# Building a minibinder against a DUF2294 domain: one mutant after another

Start with an isoleucine. It sits in a strand near the C-terminal end of the target, and the starting binder reaches it from two directions, with a helix and with a strand of its own. The target is a DUF2294 domain-containing protein from a Syntrophomonadaceae bacterium, and the binder is a 69-residue minibinder.

Target sequence: MRVKIEGEISRAMTKYYREMLGKGPEETKVYIIEDMVLVRFRGILTRKEQQLVRTQRGCELVKEMRQVLRDSNIDEEERIIMDCTGFQVISSHCDLSTKTGEMVLIFIMDQNVGRIFSGKSCGKEMVISRHPL

Starting binder sequence: MRRPLTRAERRILRRFIRRARRRGVEVRPVSKSELIRTILAFLDEPPEDGREEGLHILHVNGVFYTAEN

A model of the two together, with the target as the first chain:
Amino acid sequence: MRVKIEGEISRAMTKYYREMLGKGPEETKVYIIEDMVLVRFRGILTRKEQQLVRTQRGCELVKEMRQVLRDSNIDEEERIIMDCTGFQVISSHCDLSTKTGEMVLIFIMDQNVGRIFSGKSCGKEMVISRHPL
Amino acid sequence: MRRPLTRAERRILRRFIRRARRRGVEVRPVSKSELIRTILAFLDEPPEDGREEGLHILHVNGVFYTAEN
Repeated sequence: MRVKIEGEISRAMTKYYREMLGKGPEETKVYIIEDMVLVRFRGILTRKEQQLVRTQRGCELVKEMRQVLRDSNIDEEERIIMDCTGFQVISSHCDLSTKTGEMVLIFIMDQNVGRIFSGKSCGKEMVISRHPL
Repeated sequence: MRRPLTRAERRILRRFIRRARRRGVEVRPVSKSELIRTILAFLDEPPEDGREEGLHILHVNGVFYTAEN
């Protein structure tokens, strides 16, 4: 159950970001753990953004632009999570690394969806890279 | 409420700790709030003097662990 839902979220979020940015991420991984849904993208910077992040000022501009973009689109992103899980999103958190080209979205759910979908107490490991991929 | 770790869970945690020790980093349990802050801080400013592998996170039996540095 959980692996299927993680796959559905991964495909929907990949499609959403590809359509919004004109290019898709190189990798999308989804982790459903307790009341959280985490979405990690690798290779999320567009070609123009990759040029800009060569300077500190460029990094600042990219982070600002991405924050404004996300603020304008947050309802749709949360709707994707709600549609895939069948549960409500209470809050969300996001950050983009201009140094690694990674982005993490964290959605806090109104239920312990990790237990609802899994029922097993298996270990789950996540890694956030330091280096660009 | 936490139950005792299963044999498989103990093996996973032990392996995670062992890998962290080989990298010279400490493993410690963290709250959900601290985990979120740690992830966001890492994305914002990855440590320059850290190892090549990045931020490692394990969740076992309702407990989050990080391997920092």

That isoleucine is the target's Ile128. In the starting model, the binder's Ile39 and Phe42 (helix 2) and Leu55 (strand 2) all pack against it. Around it lies a greasy patch formed by the target's Met36, Val104 and Ile106. The rim is charged: Glu34, Asp35, Asp95, Glu102 and Glu125 are acidic, while Lys99, Lys124 and Arg130 are basic. The binder's strand 2 also pairs with the target strand holding Ile128, backbone to backbone.

A structure prediction model supplies both the structures and the binding outcomes here; none of it is measured in a lab. Each mutant is compared with the parent sequence, meaning the best design so far. Try guessing each result before reading on.

## E9D, I39V

Two changes, both in helices of the binder. Glu9 makes only slight contact with the target's Ser121 and Cys122. Ile39 is buried against the target's Val104, Ile106 and Ile128. Each change trims the side chain a little and keeps its character.

The mutant ranks worse than the parent sequence in the prediction, so neither change is kept. The model gives no reliable placement for it, so there are no new contacts to read. Valine fills less space than isoleucine, which may leave the greasy patch less well packed, but the pair can't be separated.

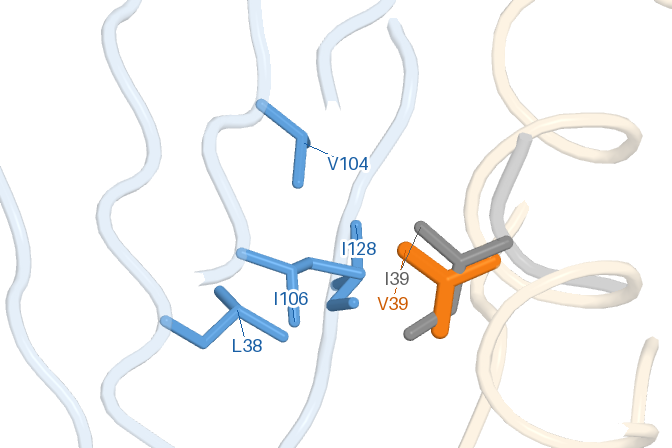
Close-up of I39V, with the old side chain in gray, the new one in orange and the target's Leu38, Val104, Ile106 and Ile128 in blue. Only one of the repeated predictions is pictured each time, with dashes for its possible hydrogen bonds; the text follows the consensus of the predictions, so the two can differ.

## I39L, I57K

Ile39 changes again, this time to an isomer of the same size. With it goes Ile57 in strand 2, whose side chain packs on the target's Met126 while its backbone pairs with that same residue.

Computed binding goes down sharply, and the parent sequence stands. Again the model offers no trustworthy pose. Putting a charged lysine where a greasy side chain meets Met126 is the likelier problem, though I39L may add to it.

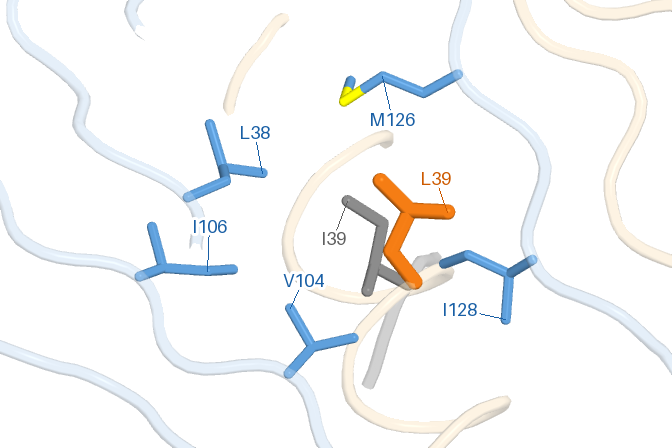
Close-up of I39L, laid onto the earlier design's pose, with the target's Leu38, Val104, Ile106, Met126 and Ile128.

## H59Y

His59 is in strand 2, near the edge of the interface. It packs on the target's Ile33 and Glu34, hydrogen-bonds to Glu34, and pairs through its backbone with Lys124. The change swaps one aromatic ring for a larger one.

The prediction barely moves, and the parent sequence keeps its histidine. Tyr59 shows every contact His59 had, which fits a level result: both side chains are aromatic and can hydrogen-bond.

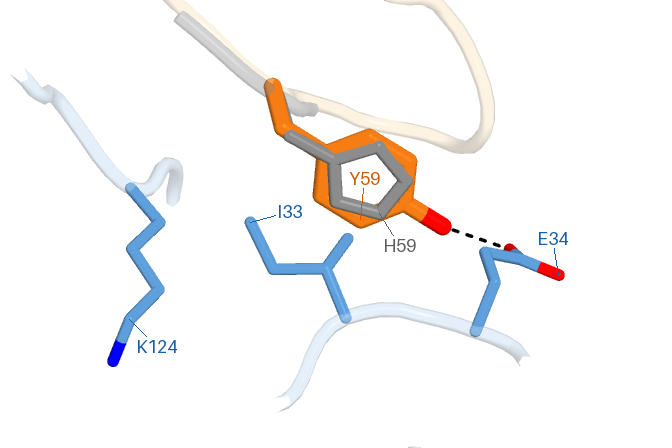
Close-up of H59Y, with the target's Ile33, Glu34 and Lys124.

## L58K, N69A

Leu58, also in strand 2, packs on the target's Glu125. Asn69 is the last residue of the binder and has no steady contact with the target. The first change places a positive charge near an acidic residue; the second trims the chain's end.

On paper L58K looks attractive, yet the mutant is expected to be a weaker binder, and both changes are dropped. With no dependable pose, the contacts can't say why, or which change is responsible.

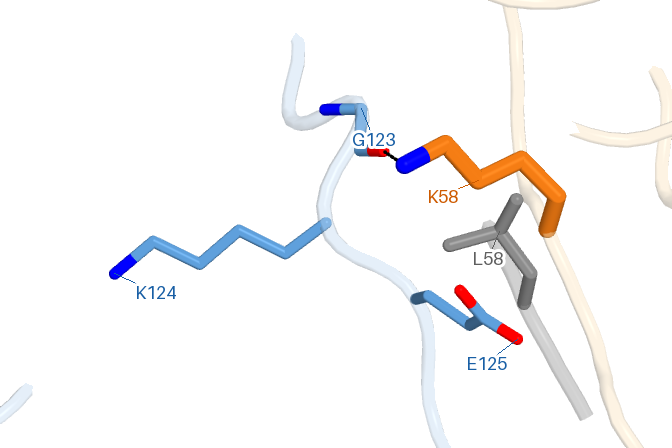
Close-up of L58K, with the target's Gly123, Lys124 and Glu125.

## H59S

Back to His59, with its packing on Ile33 and Glu34, its hydrogen bond to Glu34 and its backbone pairing with Lys124. Serine is much smaller, but it can still hydrogen-bond.

This one comes out ahead in the prediction, and Ser59 is carried forward. Ser59 keeps all the listed contacts. Elsewhere, the binder's Ile39 now meets the target's Leu38 rather than Val104, Leu40 reaches Ile106, and Leu43 leaves Asp95. A backbone hydrogen bond to Arg130 passes from Pro47 to Phe42. These shifts are small, and they don't clearly explain the gain.

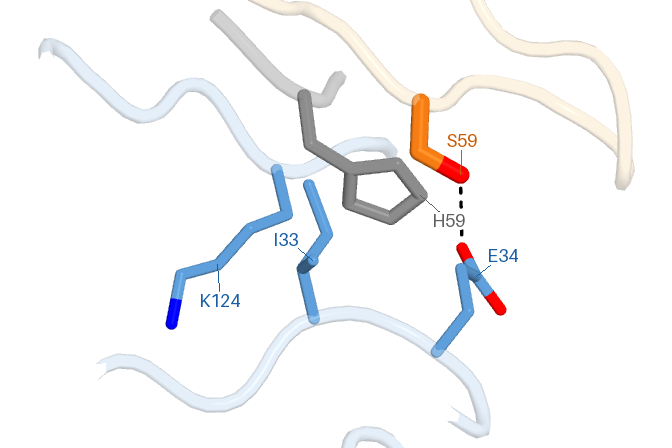
Close-up of H59S, with the target's Ile33, Glu34 and Lys124.

## F42W

Phe42 lies near the end of helix 2. It packs on the target's Ile128, Ser129 and Arg130, and its backbone hydrogen-bonds to Arg130. Tryptophan keeps the aromatic character and adds bulk.

The mutant ranks worse in the prediction, so phenylalanine stays. Trp42 still packs on Ile128 and Arg130 and keeps the backbone bond, but loses Ser129. Its neighbors shift too: Leu43 gives up Arg40 and Ile128 for Glu102 and Met103, and Pro46 leaves Lys99. The larger ring probably crowds a spot that phenylalanine fits.

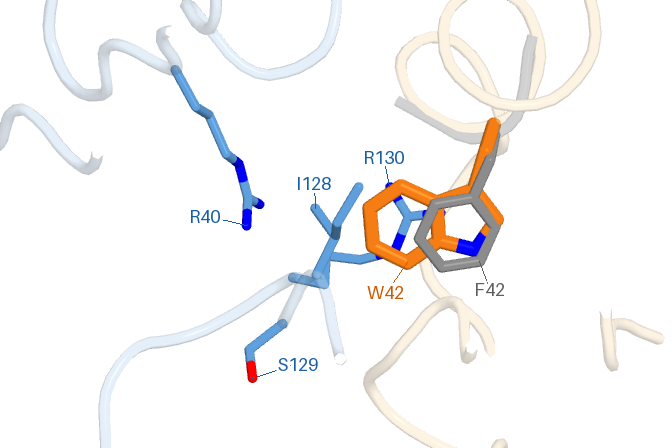
Close-up of F42W, with the target's Arg40, Ile128, Ser129 and Arg130.

## D44T, P46R

Asp44, at the end of helix 2, sits close to the target's Asp95, so two negative charges face each other. Pro46, in the loop that follows, packs on the target's Lys99. The changes bring in a neutral threonine and a positive arginine.

Predicted binding is about level, and the parent sequence keeps Asp44 and Pro46. Thr44 hydrogen-bonds to Asp95, packs on Asp95 and Ser97, and bonds to Ser97 through its backbone. The side chain of Arg46 hydrogen-bonds to the backbone of Lys99. Arginine near a lysine is a poor match in charge and might offset a gain at position 44, but the pair leaves that open.

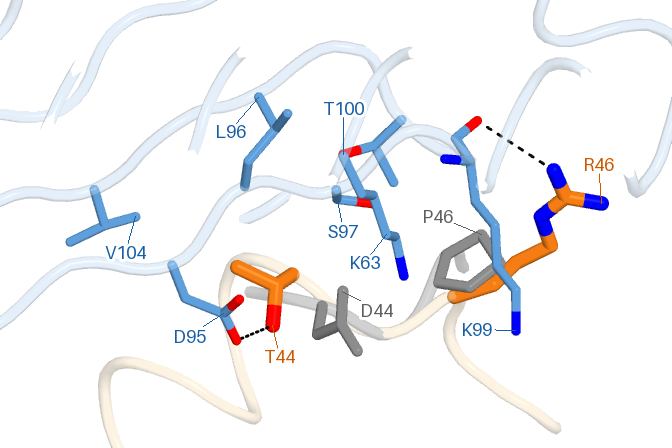
Close-up of D44T and P46R, with the target's Asp95, Leu96, Ser97, Lys99, Thr100 and Val104 and the nearby Lys63.

## I39T

Ile39 now packs on the target's Leu38, Ile106 and Ile128. Threonine has a similar branched shape, but it is smaller and carries a hydroxyl group. This time the position changes alone.

Computed binding goes down, and isoleucine remains. Thr39 touches only Ile106. Leu55 picks up packing on Ile128 while Leu43 loses it. A smaller, more polar side chain likely gives less to this greasy patch.

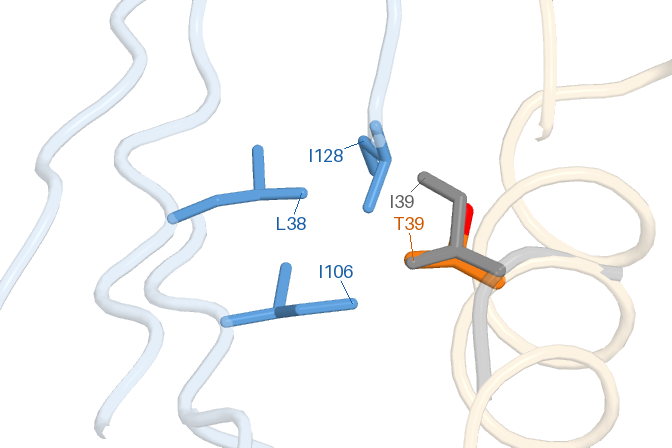
Close-up of I39T, with the target's Leu38, Ile106 and Ile128.

## D44R

Asp44 returns on its own, still facing the target's Asp95 with the same sign of charge. Arginine reverses that sign and is a good deal longer.

The mutant is expected to be a much stronger binder, and Arg44 joins Ser59 in the parent sequence. Arg44 forms a salt bridge with Asp95, and its backbone hydrogen-bonds to Ser97. The binder's Glu45 also begins to pack on Lys99. Removing the clash of like charges is the most likely source of the gain.

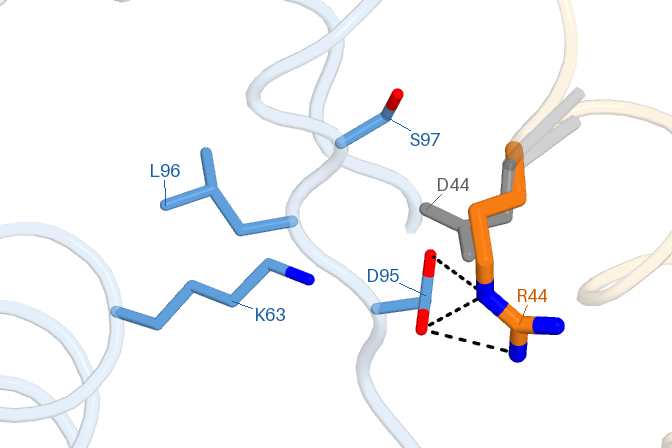
Close-up of D44R, with the target's Asp95, Leu96 and Ser97 and the nearby Lys63.

## E53A

Glu53, at the start of strand 2, meets the target's Arg130 in three ways: backbone pairing, side-chain packing and a salt bridge. Alanine can keep only the first.

Even so, the prediction shows no real difference, and Glu53 stays in the parent sequence. Ala53 does retain the backbone pairing. The salt bridge seems to add little here, perhaps because it lies at the rim, where water competes for charges.

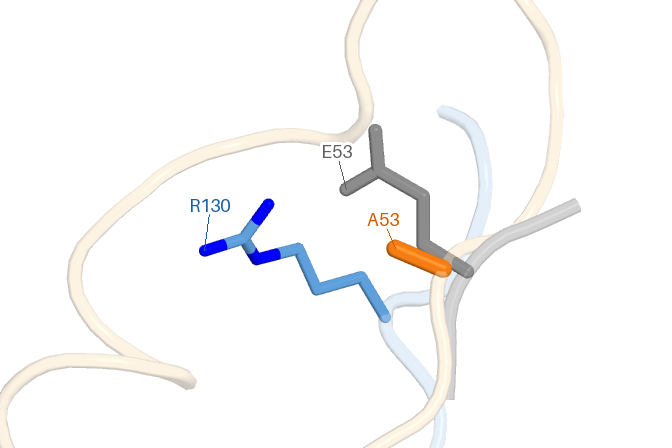
Close-up of E53A, with the target's Arg130.

## S59E

Ser59 packs on the target's Ile33 and Glu34, hydrogen-bonds to Glu34 and pairs with Lys124 through its backbone. Glutamate adds length and a negative charge, in a neighborhood holding both acidic and basic residues.

It falls behind in the prediction, and serine is kept. Glu59 gains a salt bridge with the target's Arg115 and keeps its packing and backbone pairing, but its charge now sits close to that of Glu34. That repulsion may outweigh the new salt bridge.

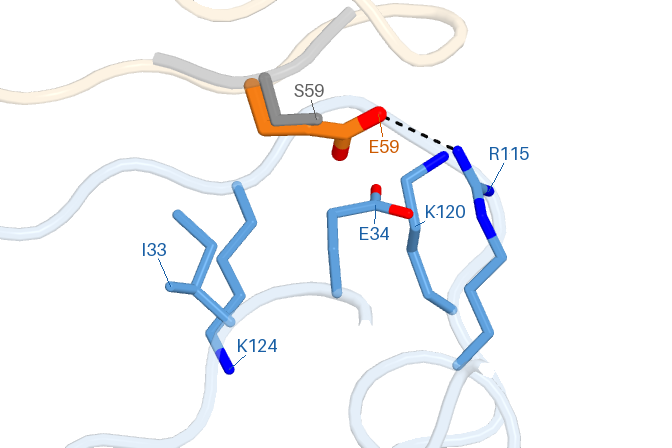
Close-up of S59E, with the target's Ile33, Glu34, Arg115, Lys120 and Lys124.

## R44S

Arg44 has its salt bridge with the target's Asp95 and its backbone hydrogen bond to Ser97. Serine is short and neutral, so only the backbone bond can be expected to survive.

The mutant ranks about even with the parent sequence in the prediction, and arginine stays. Ser44 keeps the bond to Ser97, while Pro46 loses its packing on Lys99. Both residues avoid the like charge that Asp44 brought, which suggests that its absence matters more than the salt bridge.

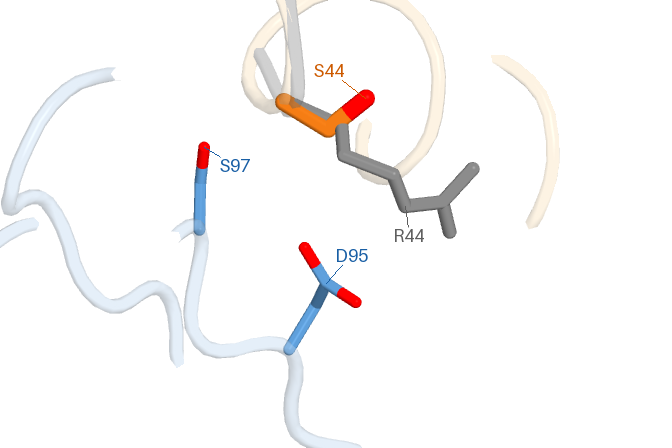
Close-up of R44S, with the target's Asp95 and Ser97.

## G54H, E68I

Gly54, in strand 2, only grazes the target's Ile128 and Ser129. Glu68, near the end of strand 3, makes slight contact with Arg130. One change adds a ring where there was no side chain; the other replaces a charge with a greasy group.

Together they give a stronger predicted binder, and both are carried forward. His54 packs on the target's Val127 and hydrogen-bonds to Ser129, whereas Ile68 finds no steady partner. Phe42 regains packing on Ile128 and Ser129, and some contacts of Leu35, Ile36 and Ile57 are rearranged. The new contacts make His54 the likelier contributor, but no mutant tests it alone.

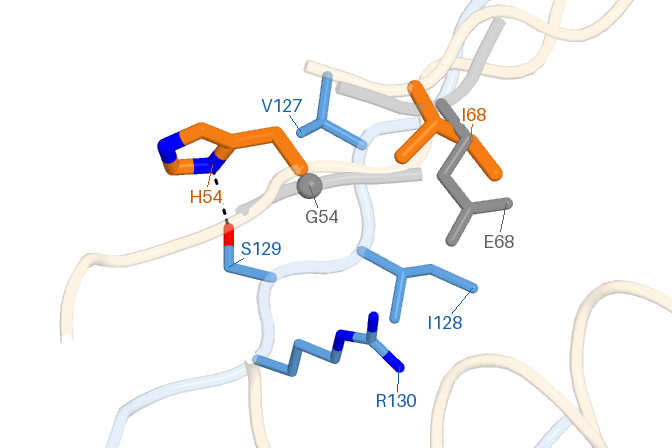
Close-up of G54H and E68I, with the target's Val127, Ile128, Ser129 and Arg130.

## S59Y

Tyrosine returns to position 59, now in place of serine, which packs on the target's Ile33 and Glu34, hydrogen-bonds to Glu34 and pairs with Lys124.

Predicted binding holds steady, so Ser59 remains. Tyr59 packs on Glu34 and keeps the backbone pairing, but loses Ile33 and the hydrogen bond. Ile57 also drops its packing on Met126. The contacts look poorer than the outcome, and they don't explain why it is level.

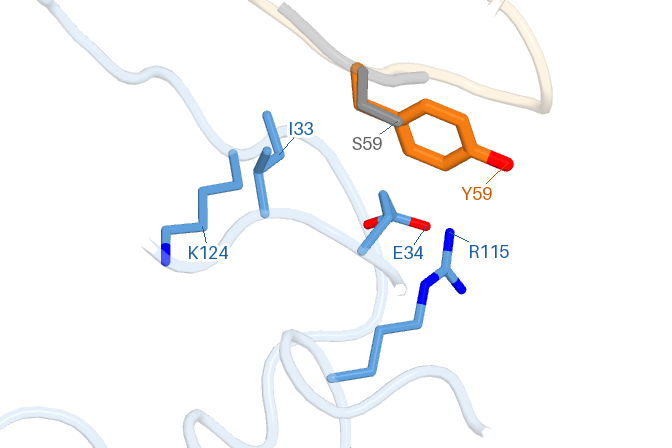
Close-up of S59Y, with the target's Ile33, Glu34, Arg115 and Lys124.

## R44S, with His54 and Ile68 in place

The same change is made again in the updated parent sequence. Arg44 now packs on the target's Asp95 as well as forming the salt bridge, and its backbone still bonds to Ser97.

Once more the computed outcome is a near tie, and arginine stays. Ser44 retains only the backbone bond. The repeat supports the earlier reading: a neutral residue is tolerated next to Asp95.

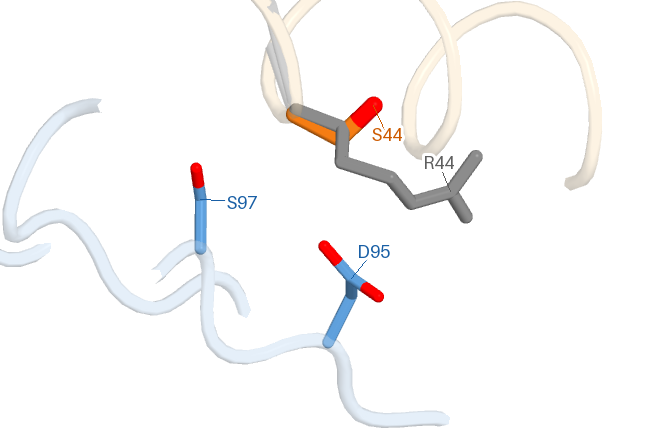
Close-up of R44S in the updated parent sequence, with the target's Asp95 and Ser97.

## E26A

Glu26 lies in the loop between the binder's two helices and has no steady contact with the target. Alanine removes its charge and most of its side chain.

Nothing much changes in the prediction, and Glu26 is retained. Ala26 makes no steady contact either, as expected for a position away from the interface.

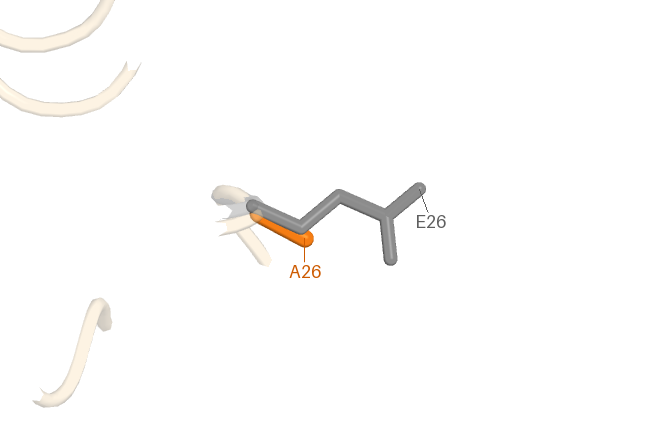
Close-up of E26A, where no target residue is close enough to be drawn.

## R44P, E45I

These are neighbors at the end of helix 2. Arg44 has its packing, its salt bridge with the target's Asp95 and its backbone bond to Ser97. Glu45 packs on Lys99, forms a salt bridge with it, and bonds to Arg130 through its backbone.

The mutant is expected to be a far weaker binder, and both changes are rejected. The two backbone bonds survive and Pro44 packs on Ser97, but both salt bridges vanish. Leu40 also loses Val104, and Phe42 loses Ile128. Since R44S costs little, the missing Arg44 charge is unlikely to be the whole story; the rigid proline or the loss of Glu45 could be to blame.

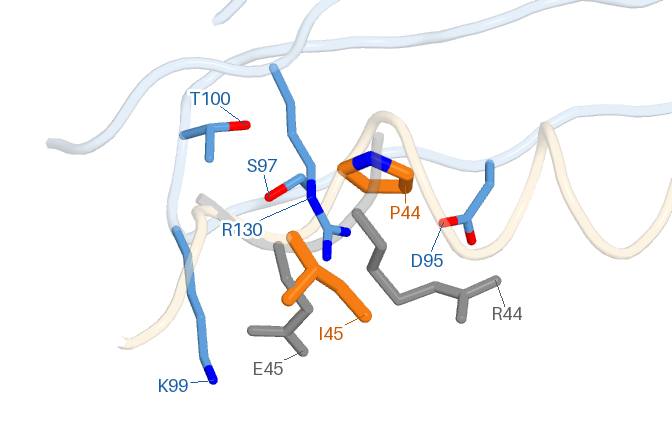
Close-up of R44P and E45I, with the target's Asp95, Ser97, Lys99, Thr100 and Arg130.

## R19E, I39Q

Arg19, in helix 1, forms a salt bridge with the target's Glu125. Ile39 packs on Leu38, Ile106 and Ile128. One change reverses a charge; the other puts a polar side chain into the greasy patch.

The pair ranks worse in the prediction, and the parent sequence is unchanged. Glu19 now sits near Glu125 with the same charge. Gln39 still touches the same three residues, while Leu35 and Ile36 shift slightly around Met36 and Ile108. Either the repulsion or the buried polar group could explain the drop, and the data can't divide the blame.

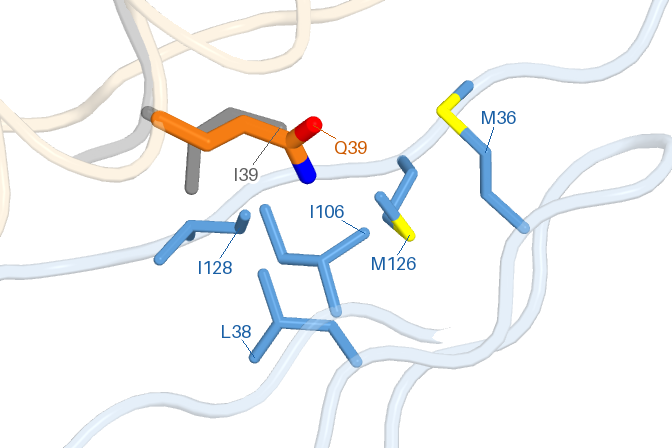
Close-up of I39Q, with the target's Met36, Leu38, Ile106, Met126 and Ile128.

## L40Q

Leu40, in helix 2, packs on the target's Asp95, Val104 and Ile106. Glutamine is similar in length but polar.

The prediction calls it roughly equal, and leucine is kept. Gln40 still packs on Asp95 and loses Val104 and Ile106, but its side chain hydrogen-bonds to the backbone of the target's Cys94. That polar contact may make up for the lost greasy ones.

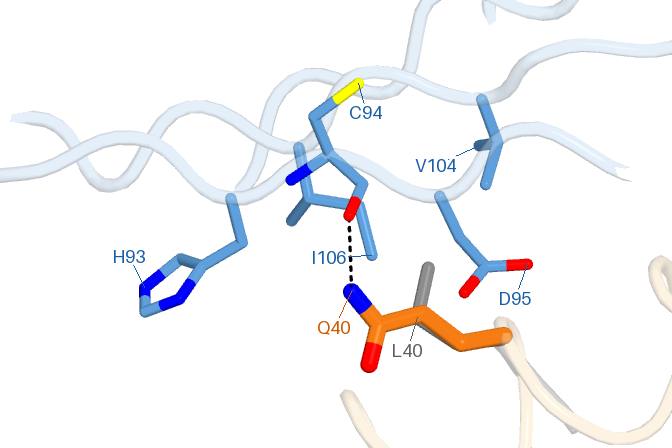
Close-up of L40Q, with the target's His93, Cys94, Asp95, Val104 and Ile106.

## The best design

The best predicted design carries four changes from the start: D44R, G54H, H59S and E68I. It is expected to be a far stronger binder than the starting sequence, and its modelled interface is confident.

Final binder sequence: MRRPLTRAERRILRRFIRRARRRGVEVRPVSKSELIRTILAFLREPPEDGREEHLHILSVNGVFYTAIN

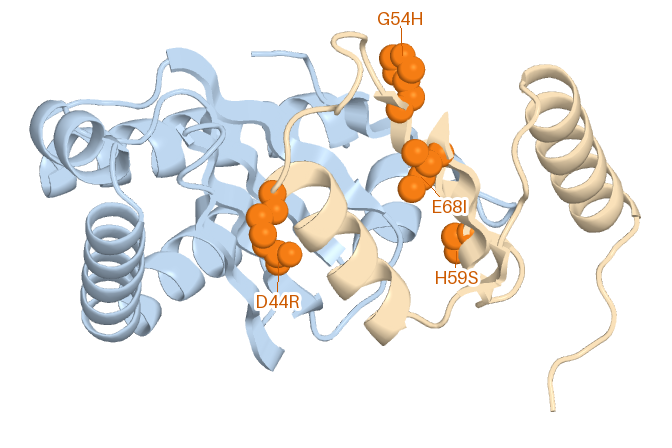
The whole final complex, with the target in pale blue, the binder in pale orange and the side chains that differ from the start as orange spheres.

## What this target wants from a binder

The predictions favor a greasy core from helix 2. Position 39 faces the target's Leu38, Ile106 and Ile128, and isoleucine is the best residue tried there. Threonine alone ranks worse, and valine, leucine and glutamine all appear in mutants that lose ground, though each with a partner change. Phenylalanine is preferred to tryptophan at position 42. Position 40 is more forgiving, accepting leucine or glutamine.

Near the target's Asp95, avoid a negative charge. Arginine at position 44 is far better than aspartate in the prediction, while serine performs about as well as arginine. Keeping Glu45 opposite Lys99 and Arg19 opposite Glu125 looks sensible, but both were changed only alongside other residues.

Strand 2 supplies backbone pairing along the target strand from Lys124 to Arg130. Within it, the predictions favor keeping Ile57 and Leu58 greasy, with the caution that their lysine versions also came in pairs. His54 looks useful next to Val127 and Ser129, though it arrived with E68I. Position 59 suits a small or neutral side chain and does worse with glutamate beside Glu34. At position 53, the side chain seems to matter little.